Look first at the surface the binder covers. The target is thiamine-phosphate synthase, an enzyme that helps make vitamin B1. The patch in question lies mostly on its helices, with one loop residue at the edge. Greasy side chains sit in the middle, and acidic and basic ones lie around and among them. What should a small helical protein place against such a mixture? Everything here, structures and outcomes alike, is computed rather than measured, and the predictions may be mistaken.

The target's sequence: MQYPDRSAYPDRNAYPDRFYPVVDTLDWVRRLTGLGVGTVQLRAKDLNDGEALQLVSDALEIVKDTPVRLVVNDYWRAAIVAGAKHLHLGQEDLATADVHEIRKAGLTLGLSTHDDAELETALAAEPDYIALGPIFPTTLKAMRFAPQGIPKITEWKQRVGNIPLVAIGGIKLEQAPEIYAAGADSIAVVSDITQNPDPDARVKAWLDQMIEPA

The binder's starting sequence: SKVDWDQLLDEAKEAKSVDEIIEVVKKFVPGKDAEEYKNKLTKYLKENPVSEKTGKLFAMLFIYDLKYRLKQ

Computed backbone of the complex, before any changes:
């Protein structure tokens, strides 16, 4: 697979990238890789360990000779065994995960947070990034949490300091400038891409937004 | 139990085949538990034919399964 030239994008070594799509299939991983996305989360639910291992192994093969940072969601044993480099966990999975093994394997760790208690727990694990959500109403997650709103992004950024902050939940391209201005370092995007009638054009629009003005 | 899981995993990563990984597990894990590991892995791979490379990944995954069952 040929990876597009991204020489015009600022700070391509930042992790996660400012645009951070989250998808649930190998076809989406392949599609986003071909469009030049720098960070992609693979989030597939309800897999057993063997299914997760096969899926993660196949996704790693897709991104193998590219600079794409593949982030595996939830399946930390499969991520370790398959040789993934980046892991994302929610609070429930963090409570049962073997953080010692995750660290020994050298994986980066990103953690979801939804309230003050979860943020304190996540910070104690010394993560490579913190995610805050949902920012706006969304139908893609169970509605256990009220939308956080944009002011919460600024509060979280002050509390996480130099740890990268990812905003997620109900965010569309048109809101991105306000989300970044509030303090988010990265925006995780699901439905604005996966449910868009022209996802290739939408991905390119997200990527173009990151280019510095001439 | 006093299994040196770190050393077991380090040696298993260097093994060249599924059979070699099984022998590493037998070296570190008491006989009954090592036999259960072998039987579970062998049955799984028979039901899910894969390349030797992929089979080694499943063998490694089953070591983690064994580790967490024995630590309870």
């Amino acid at each position: 697979m040929q990876y597009p030239d991204r020489s015009a994008y600022p700070d391509r070594n930042a992790y996660p990238d400012r645009f951070y799509p989250v998808v649930d299939t190998l076809d989406w991983v392949r599609r986003l890789t071909g469009l030049g996305v720098g960070t992609v989360q693979l989030r597939a639910k309800d897999l057993n360990d063997g299914e997760a291992l096969q899926l993660v192994s196949d996704a790693l093969e897709i991104v193998k000779d590219t600079p794409v940072r593949l982030v595996v969601n939830d399946y930390w044993r499969a991520a370790i065994v398959a040789g993934a480099k980046h892991l994302h966990l929610g609070q429930e999975d963090l409570a049962t995960a073997d953080v010692h093994e995750i660290r020994k394997a050298g994986l980066t760790l990103g953690l979801s947070t939804h309230d003050d208690a979860e943020l304190e727990t996540a910070l104690a694990a010394e993560p490579d990034y913190i995610a805050l959500g949902p920012i706006f109403p969304t139908t893609l997650k169970a509605m256990r949490f009220a939308p956080q709103g944009i002011p919460k992004i600024t509060e979280w950024k002050q509390r996480v300091g130099n740890i990268p902050l990812v905003a997620i939940g109900g965010i569309k391209l048109e809101q991105a400038p306000e989300i970044y201005a509030a303090g988010a370092d990265s925006i995780a995007v699901v439905s604005d891409i996966t449910q868009n009638p022209d996802p290739d054009a939408r991905v390119k629009a997200w990527l173009d937004q990151m280019i510095e003005p001439a | 139990s006093k299994v040196d899981w770190d050393q077991l995993l380090d040696e298993a990563k260097e093994a060249k085949s599924v059979d070699e990984i099984i022998e590493v597990v037998k070296k570190f894990v008491p006989g009954k538990d090592a036999e259960e590991y072998k039987n579970k892995l062998t049955k799984y791979l028979k039901e899910n034919p894969v390349s030797e490379k992929t089979g080694k990944l499943f063998a490694m995954l089953f070591i983690y399964d064994l580790k967490y069952r024995l630590k309870q």

On the target, the greasy part of the patch is L53, W76, A78, I80, V81 and A82. The acids are D49, D98 and E101, the basic residues are R77 and K104, and G50 and H100 complete it. The binder meets this mostly with its fourth helix. There L57, F58, M60 and L61 lie against greasy target residues, while Y64, K67 and Y68 reach the charged ones. From the first helix, D6 pairs with K104, though it also sits near the like-charged E101. In each round, substitutions are tried on the current lead, which at first is this starting design.

Begin in the middle of the fourth helix. Binder L61 packs against target D49, L53, R77 and V81, and the substitution is L61Q. With respect to the target, is the L61Q variant predicted to be an improvement on the current lead?

Result: No, a large step backward is predicted, and the lead stays as it was. The model finds no reliable placement for Q61, so its new contacts can't be read. A likely reason is that a polar amide is a poor replacement for a greasy side chain beside L53 and V81.

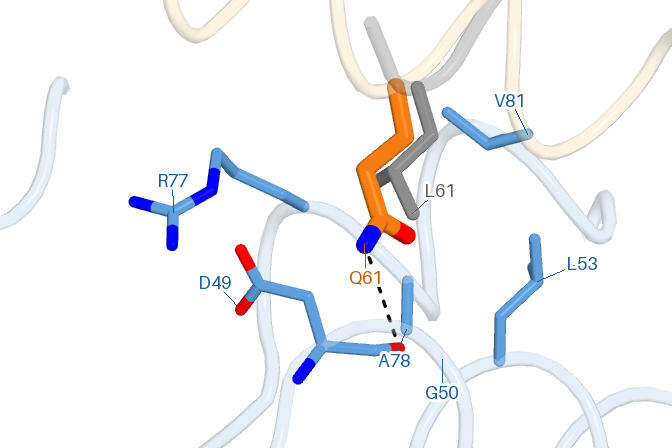
L61Q in close-up, with the old side chain gray, the new one orange and target residues D49, G50, L53, R77, A78 and V81 blue. The close-ups each come from a single predicted structure, whose polar contacts are dashed; some don't hold up in repeat predictions, and the text doesn't count them.

Move along the same helix to binder K67, which forms salt bridges with target D98 and E101. The substitution is K67R, which keeps the positive charge. Does the K67R variant bind the target more tightly than the current lead, as modelled?

Result: No; the predicted binding is weaker, and K67 stays. R67 has no dependable pose, so the contacts don't explain the loss. It does suggest that positive charge alone isn't enough here, and that the bulkier arginine head may fit less well.

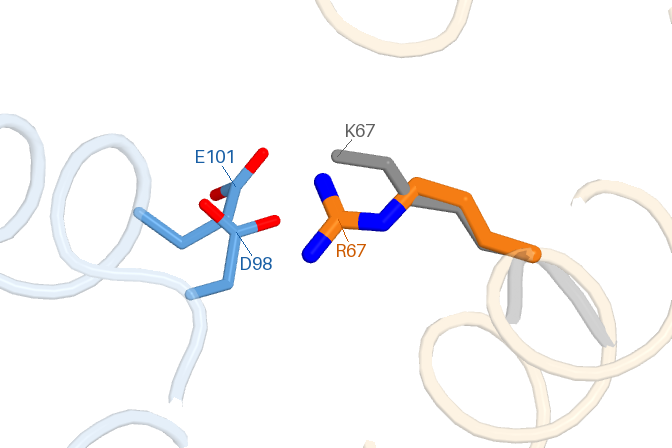
K67R laid onto the earlier design's pose, with target residues D98 and E101.

Now two substitutions arrive together, D6W and F58Y. Binder D6 holds a salt bridge with target K104 while sitting close to E101, and binder F58 packs on G50 and L53. Would D6W with F58Y tighten or loosen the predicted grip on the target?

Result: Loosen it, by the prediction, so neither substitution is kept. Neither new side chain is placed with confidence. Tryptophan has no charge to offer K104, which may be part of the cost, but the round can't say which of the two changes does the harm.

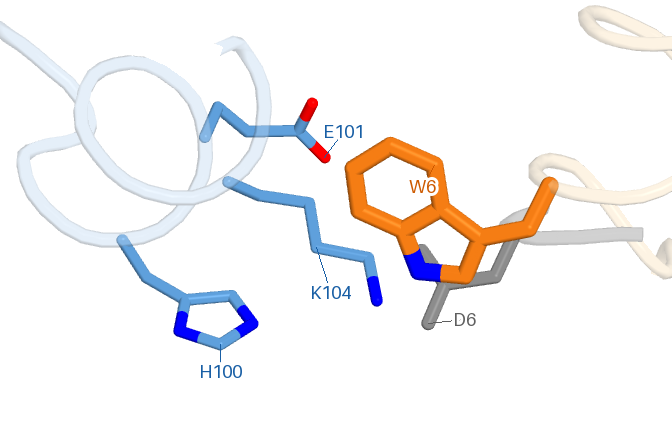
D6W in close-up, with target residues H100, E101 and K104.

Next comes binder L57, at the start of the fourth helix's contact face, where it packs on target L53 and V81. If L57D were made, would you expect a stronger or a weaker binder?

Result: Weaker, by the prediction, and L57 remains in the lead. The model gives no trustworthy position for D57. A short, charged side chain is probably a poor partner for two greasy residues.

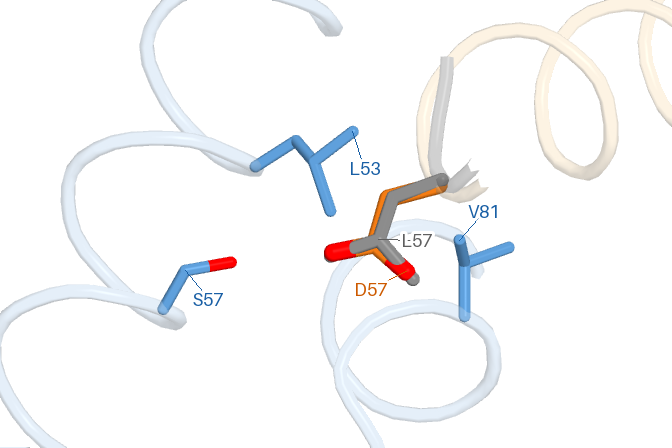
L57D laid onto the earlier design's pose, with target residues L53, S57 and V81.

Stay at that position, where L57 still touches L53 and V81, but try the opposite charge on a longer chain: L57K. Is this variant a predicted gain or a loss for binding, in your view?

Result: Seemingly a gain, and a plain one in the prediction, so L57K is carried forward in the new current lead. K57 keeps V81 but no longer packs on L53. Elsewhere, D6 gains a hydrogen bond to H100, while Y68 gives up its packing on W76 and R77 and its hydrogen bond to D98. That tally doesn't explain the gain. One possibility is that lysine's long carbon chain can still lie along V81 while its charged end stays in water.

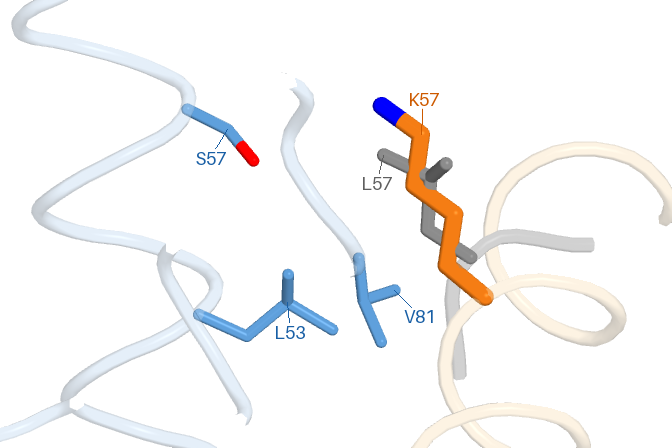
L57K in close-up, with target residues L53, S57 and V81.

Two binder residues now share target V81: K57 and M60 both pack on it. The substitutions are K57A and M60V, made together, and both shorten the side chain. Is the double variant predicted to improve on the current lead?

Result: No, it is predicted to be a large step backward, and K57 and M60 both stay. Neither A57 nor V60 has a pose worth reading. Lost reach toward V81 would fit the result, but the two changes can't be separated.

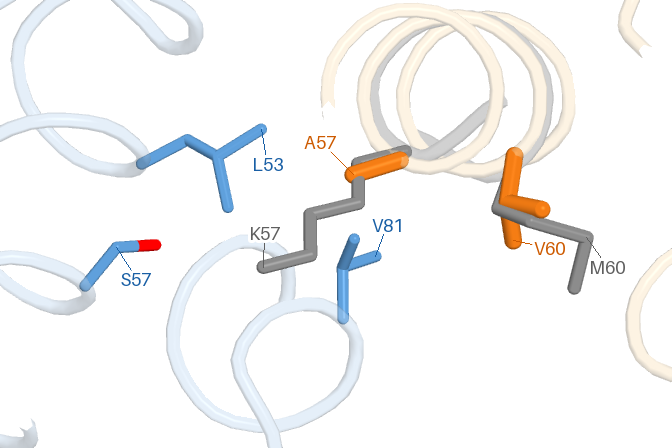
K57A and M60V in close-up, with target residues L53, S57 and V81.

Turn to the first helix, where binder L9 only grazes target E101. The substitution is L9F, a larger and aromatic side chain. Does the L9F variant bind more tightly than the current lead in the model?

Result: No, predicted binding is essentially unchanged, and the lead keeps L9. F9 also makes only slight contact with E101. Elsewhere K57 picks up L53 and Y64 lets go of I80. A residue this lightly engaged probably has little influence on binding.

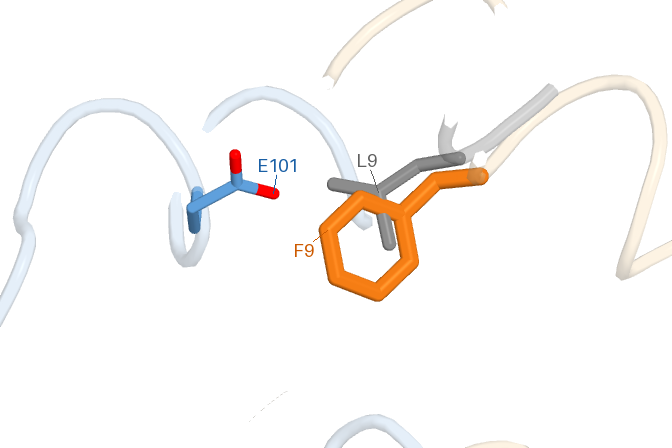
L9F in close-up, with target residue E101.

Return to binder K67 and its salt bridges with target D98 and E101. This time the substitution is K67Q, which keeps a polar side chain but removes the charge. Would K67Q tighten or loosen the predicted grip?

Result: Loosen it, and by a large margin in the prediction, so K67 stays. Q67 can't be placed with confidence. The simplest inference is that a neutral amide can't replace a positive charge between two acids.

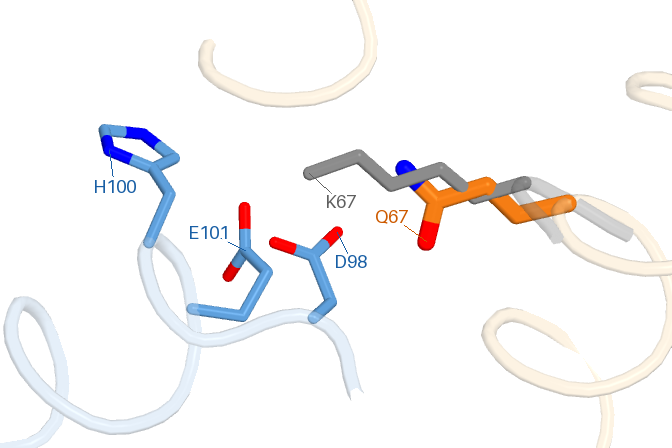
K67Q in close-up, with target residues D98, H100 and E101.

What if the charge is reversed, and the neighbor changes too? The substitutions are K67E and Y68R. Binder K67 bridges D98 and E101 as before, while Y68 now makes only a light contact with target T96. If both were made, would you expect a stronger or a weaker binder?

Result: Weaker, and far weaker by the prediction; the lead is unchanged. The poses of E67 and R68 are both too uncertain to interpret. A negative E67 would face D98 and E101 with like charge, which probably hurts, though Y68R may contribute as well.

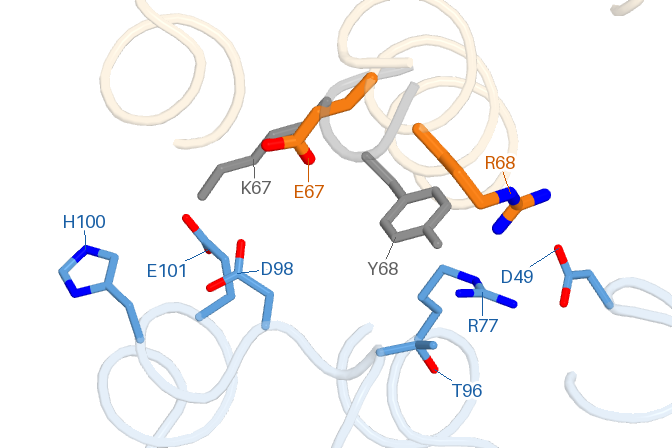
K67E and Y68R in close-up, with target residues D49, R77, T96, D98, H100 and E101.

Consider binder D6 again, now better connected. It has a salt bridge with target K104, a hydrogen bond to H100 and a backbone hydrogen bond to K104, with E101 still close by. The substitution is D6E, the same charge on a longer arm. Is that a predicted gain or a loss for binding?

Result: Seemingly a loss, a plain one in the prediction, and D6 is kept. E6 holds the salt bridge and packs on K104, but the hydrogen bonds to H100 and K104 are gone. The extra length probably disturbs an arrangement that suits the shorter acid.

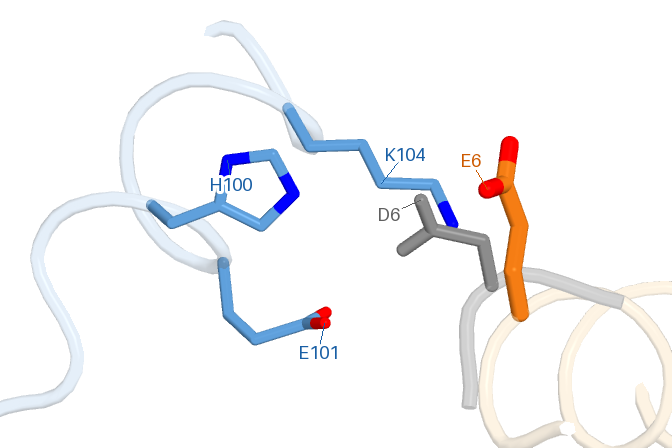
D6E in close-up, with target residues H100, E101 and K104.

Two more substitutions come as a pair, L9I and D65Q. Binder L9 still only grazes target E101, and binder D65, on the fourth helix, has slight contact with R77. Is the pair predicted to be an improvement on the current lead?

Result: Yes, a plain improvement is predicted, and both substitutions join the lead. I9 touches E101 as lightly as L9 did, while Q65 forms a hydrogen bond to D49. An uncharged amide can make that bond without bringing a second negative charge toward D49. This points to D65Q as the likelier source of the gain, but the pair was never split.

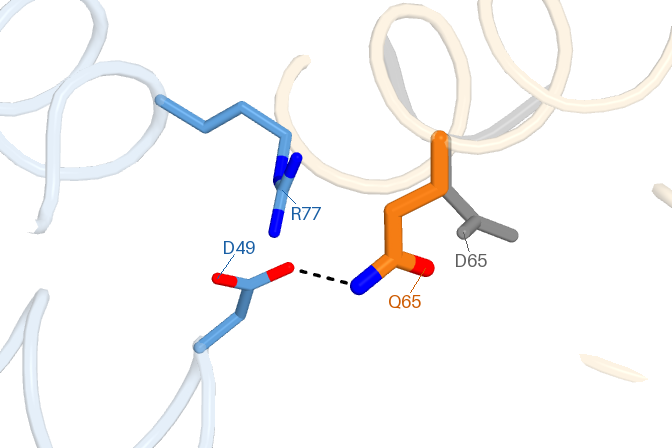
D65Q in close-up, with target residues D49 and R77.

Now take the aromatic residue in the fourth helix. Binder Y64 packs on target R77, I80, V81 and E101, and the substitution is Y64R. Does this variant bind more tightly than the current lead, by the model's reckoning?

Result: No; predicted binding is far weaker, and Y64 stays. R64 settles into no reliable pose. Arginine lacks the aromatic ring and adds positive charge near R77, and either could plausibly be costly.

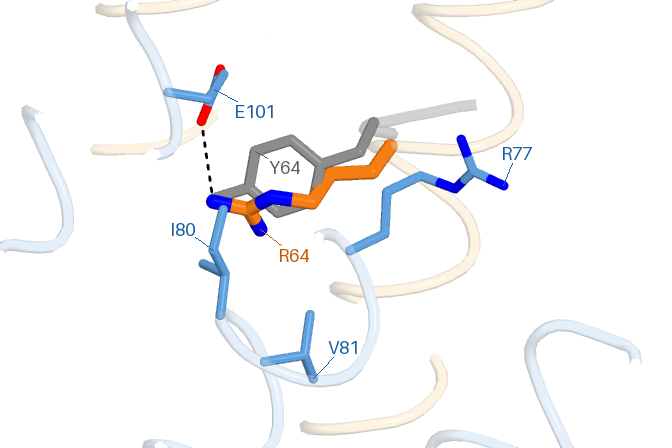
Y64R in close-up, with target residues R77, I80, V81 and E101.

Binder L61 still packs on target D49, L53, R77 and V81, and Y68 packs on T96. The substitutions are L61W and Y68L. Would this pair tighten or loosen the predicted grip?

Result: Loosen it, with a large predicted loss, so both old residues remain. Neither W61 nor L68 is confidently placed. Tryptophan is greasy but much larger than leucine, so it may not fit the same space. Y68L could share the blame.

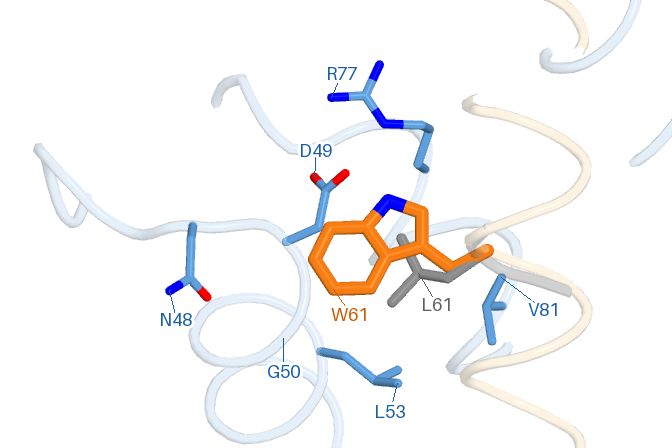
L61W laid onto the earlier design's pose, with target residues N48, D49, G50, L53, R77 and V81.

Leave the interface for a moment. Binder V50 lies in a loop and has no lasting contact with the target. If V50S were made, would you expect a stronger binder, a weaker one, or neither?

Result: Stronger, plainly so in the prediction, and V50S enters the current lead. S50 makes no lasting contact with the target either. The contacts therefore leave this gain unexplained, and it teaches nothing about the target's surface.

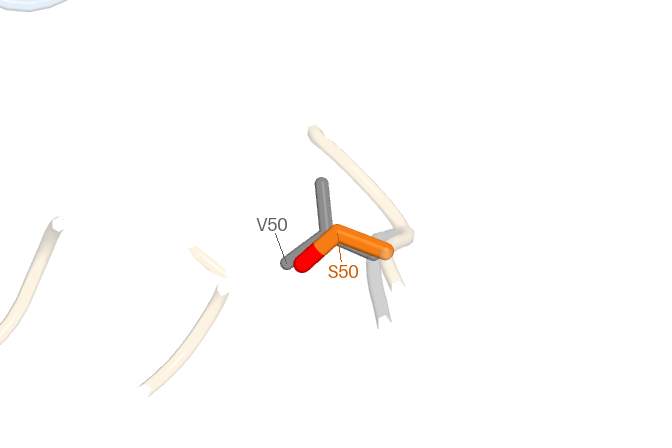
V50S in close-up, with no target residue close enough to be drawn.

Back on the fourth helix, binder Y68 makes only a faint contact with target T96. The substitution is Y68T, which swaps a large aromatic side chain for a small polar one. Is it a predicted gain or a loss for binding, in your view?

Result: Seemingly a gain, again a plain one by the prediction, and Y68T becomes part of the lead. T68 forms a hydrogen bond to R77, and Q65 now packs on D49 as well as bonding to it. A small side chain with a hydroxyl probably suits this spot better than a large ring with little to hold.

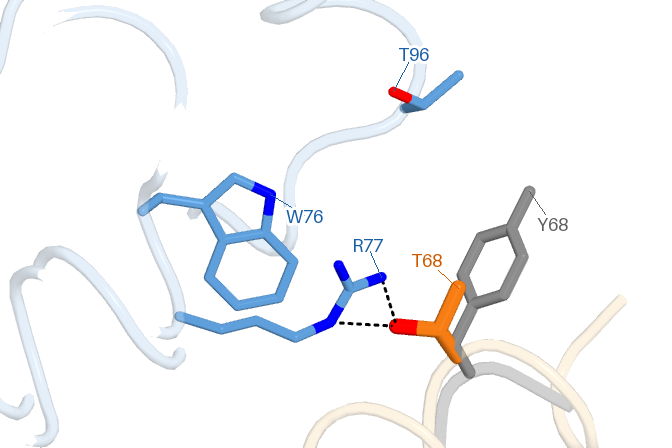
Y68T in close-up, with target residues W76, R77 and T96.

Can larger side chains add to what is there? The substitutions are K57W and Q65Y. Binder K57 packs on target V81, while Q65 packs on D49 and hydrogen bonds to it. Is the double variant predicted to improve on the current lead?

Result: No, a large step backward is predicted, and K57 and Q65 stay. Yet the contacts grow: W57 packs on the target's L53, S57 and V81, and Y65 keeps both its contacts with D49 and adds packing on R77. The contacts don't explain the loss, nor which substitution causes it. More touching is not always better predicted binding.

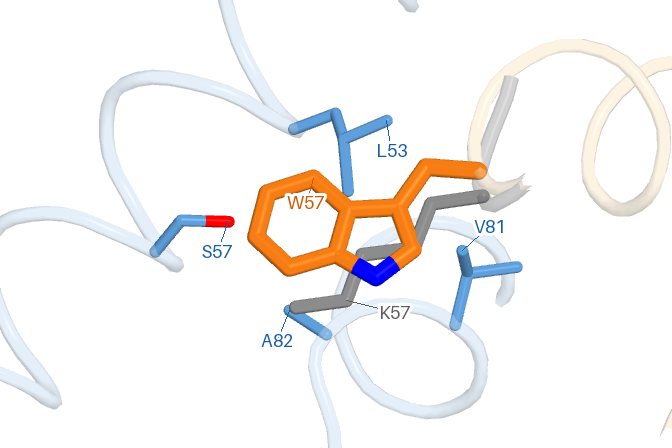
K57W in close-up, with target residues L53, S57, V81 and A82.

Finally, binder Y64 packs as before on target R77, I80, V81 and E101. The substitution is Y64K, a slimmer positive side chain than arginine. Does this variant bind more tightly than the current lead, as predicted?

Result: No; binding is predicted to be far weaker, and Y64 is retained. K64 has no clear pose. As with arginine, the ring is gone and a positive charge comes near R77, so the same inference holds.

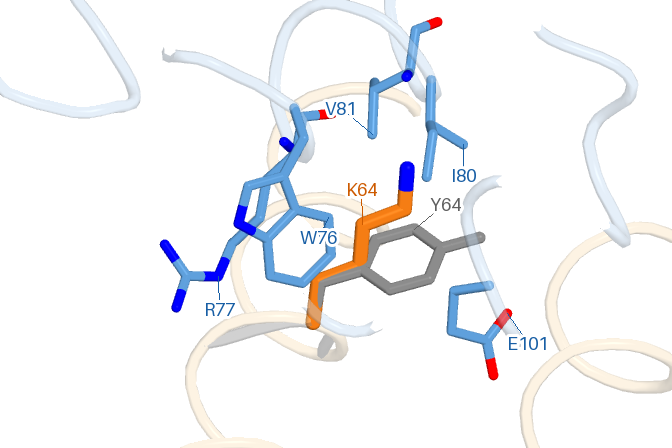
Y64K laid onto the earlier design's pose, with target residues W76, R77, I80, V81 and E101.

The overall best is therefore the lead that gained Y68T. It carries L9I, V50S, L57K, D65Q and Y68T, and its predicted binding is far better than the starting design's.

The final sequence: SKVDWDQLIDEAKEAKSVDEIIEVVKKFVPGKDAEEYKNKLTKYLKENPSSEKTGKKFAMLFIYQLKTRLKQ

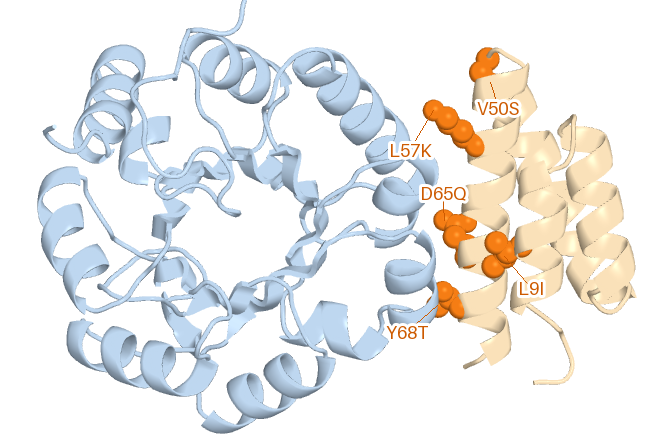
The whole final complex, with the target pale blue, the binder pale orange and the side chains that differ from the start shown as orange spheres.

So what does this target want from a binder? The predictions favor a greasy, medium-sized residue at binder position 61, against L53 and V81. Leucine serves there, glutamine costs a great deal, and tryptophan fails in a paired test. Position 64 wants its aromatic tyrosine, since both positive replacements are predicted to be far worse. Position 67 wants lysine, between D98 and E101. Arginine is worse despite its charge, neutral glutamine is far worse, and glutamate fails alongside another change.

At position 6 the predictions favor a short acid that reaches K104 and H100; the longer acid loses ground, and tryptophan does so in company. Position 57 favors a long, positively charged lysine near V81 over leucine or aspartate, with alanine and tryptophan disfavored only in pairs. Position 68 favors a small polar threonine that can bond to R77. At position 65, glutamine beside D49 looks promising, though its gain arrived together with L9I. F58 and M60 were changed only in losing pairs, so keeping them is the cautious choice.

What should be avoided? Mainly, removing the charge at 67, placing a positive charge at 64, and adding bulk simply to gain contacts.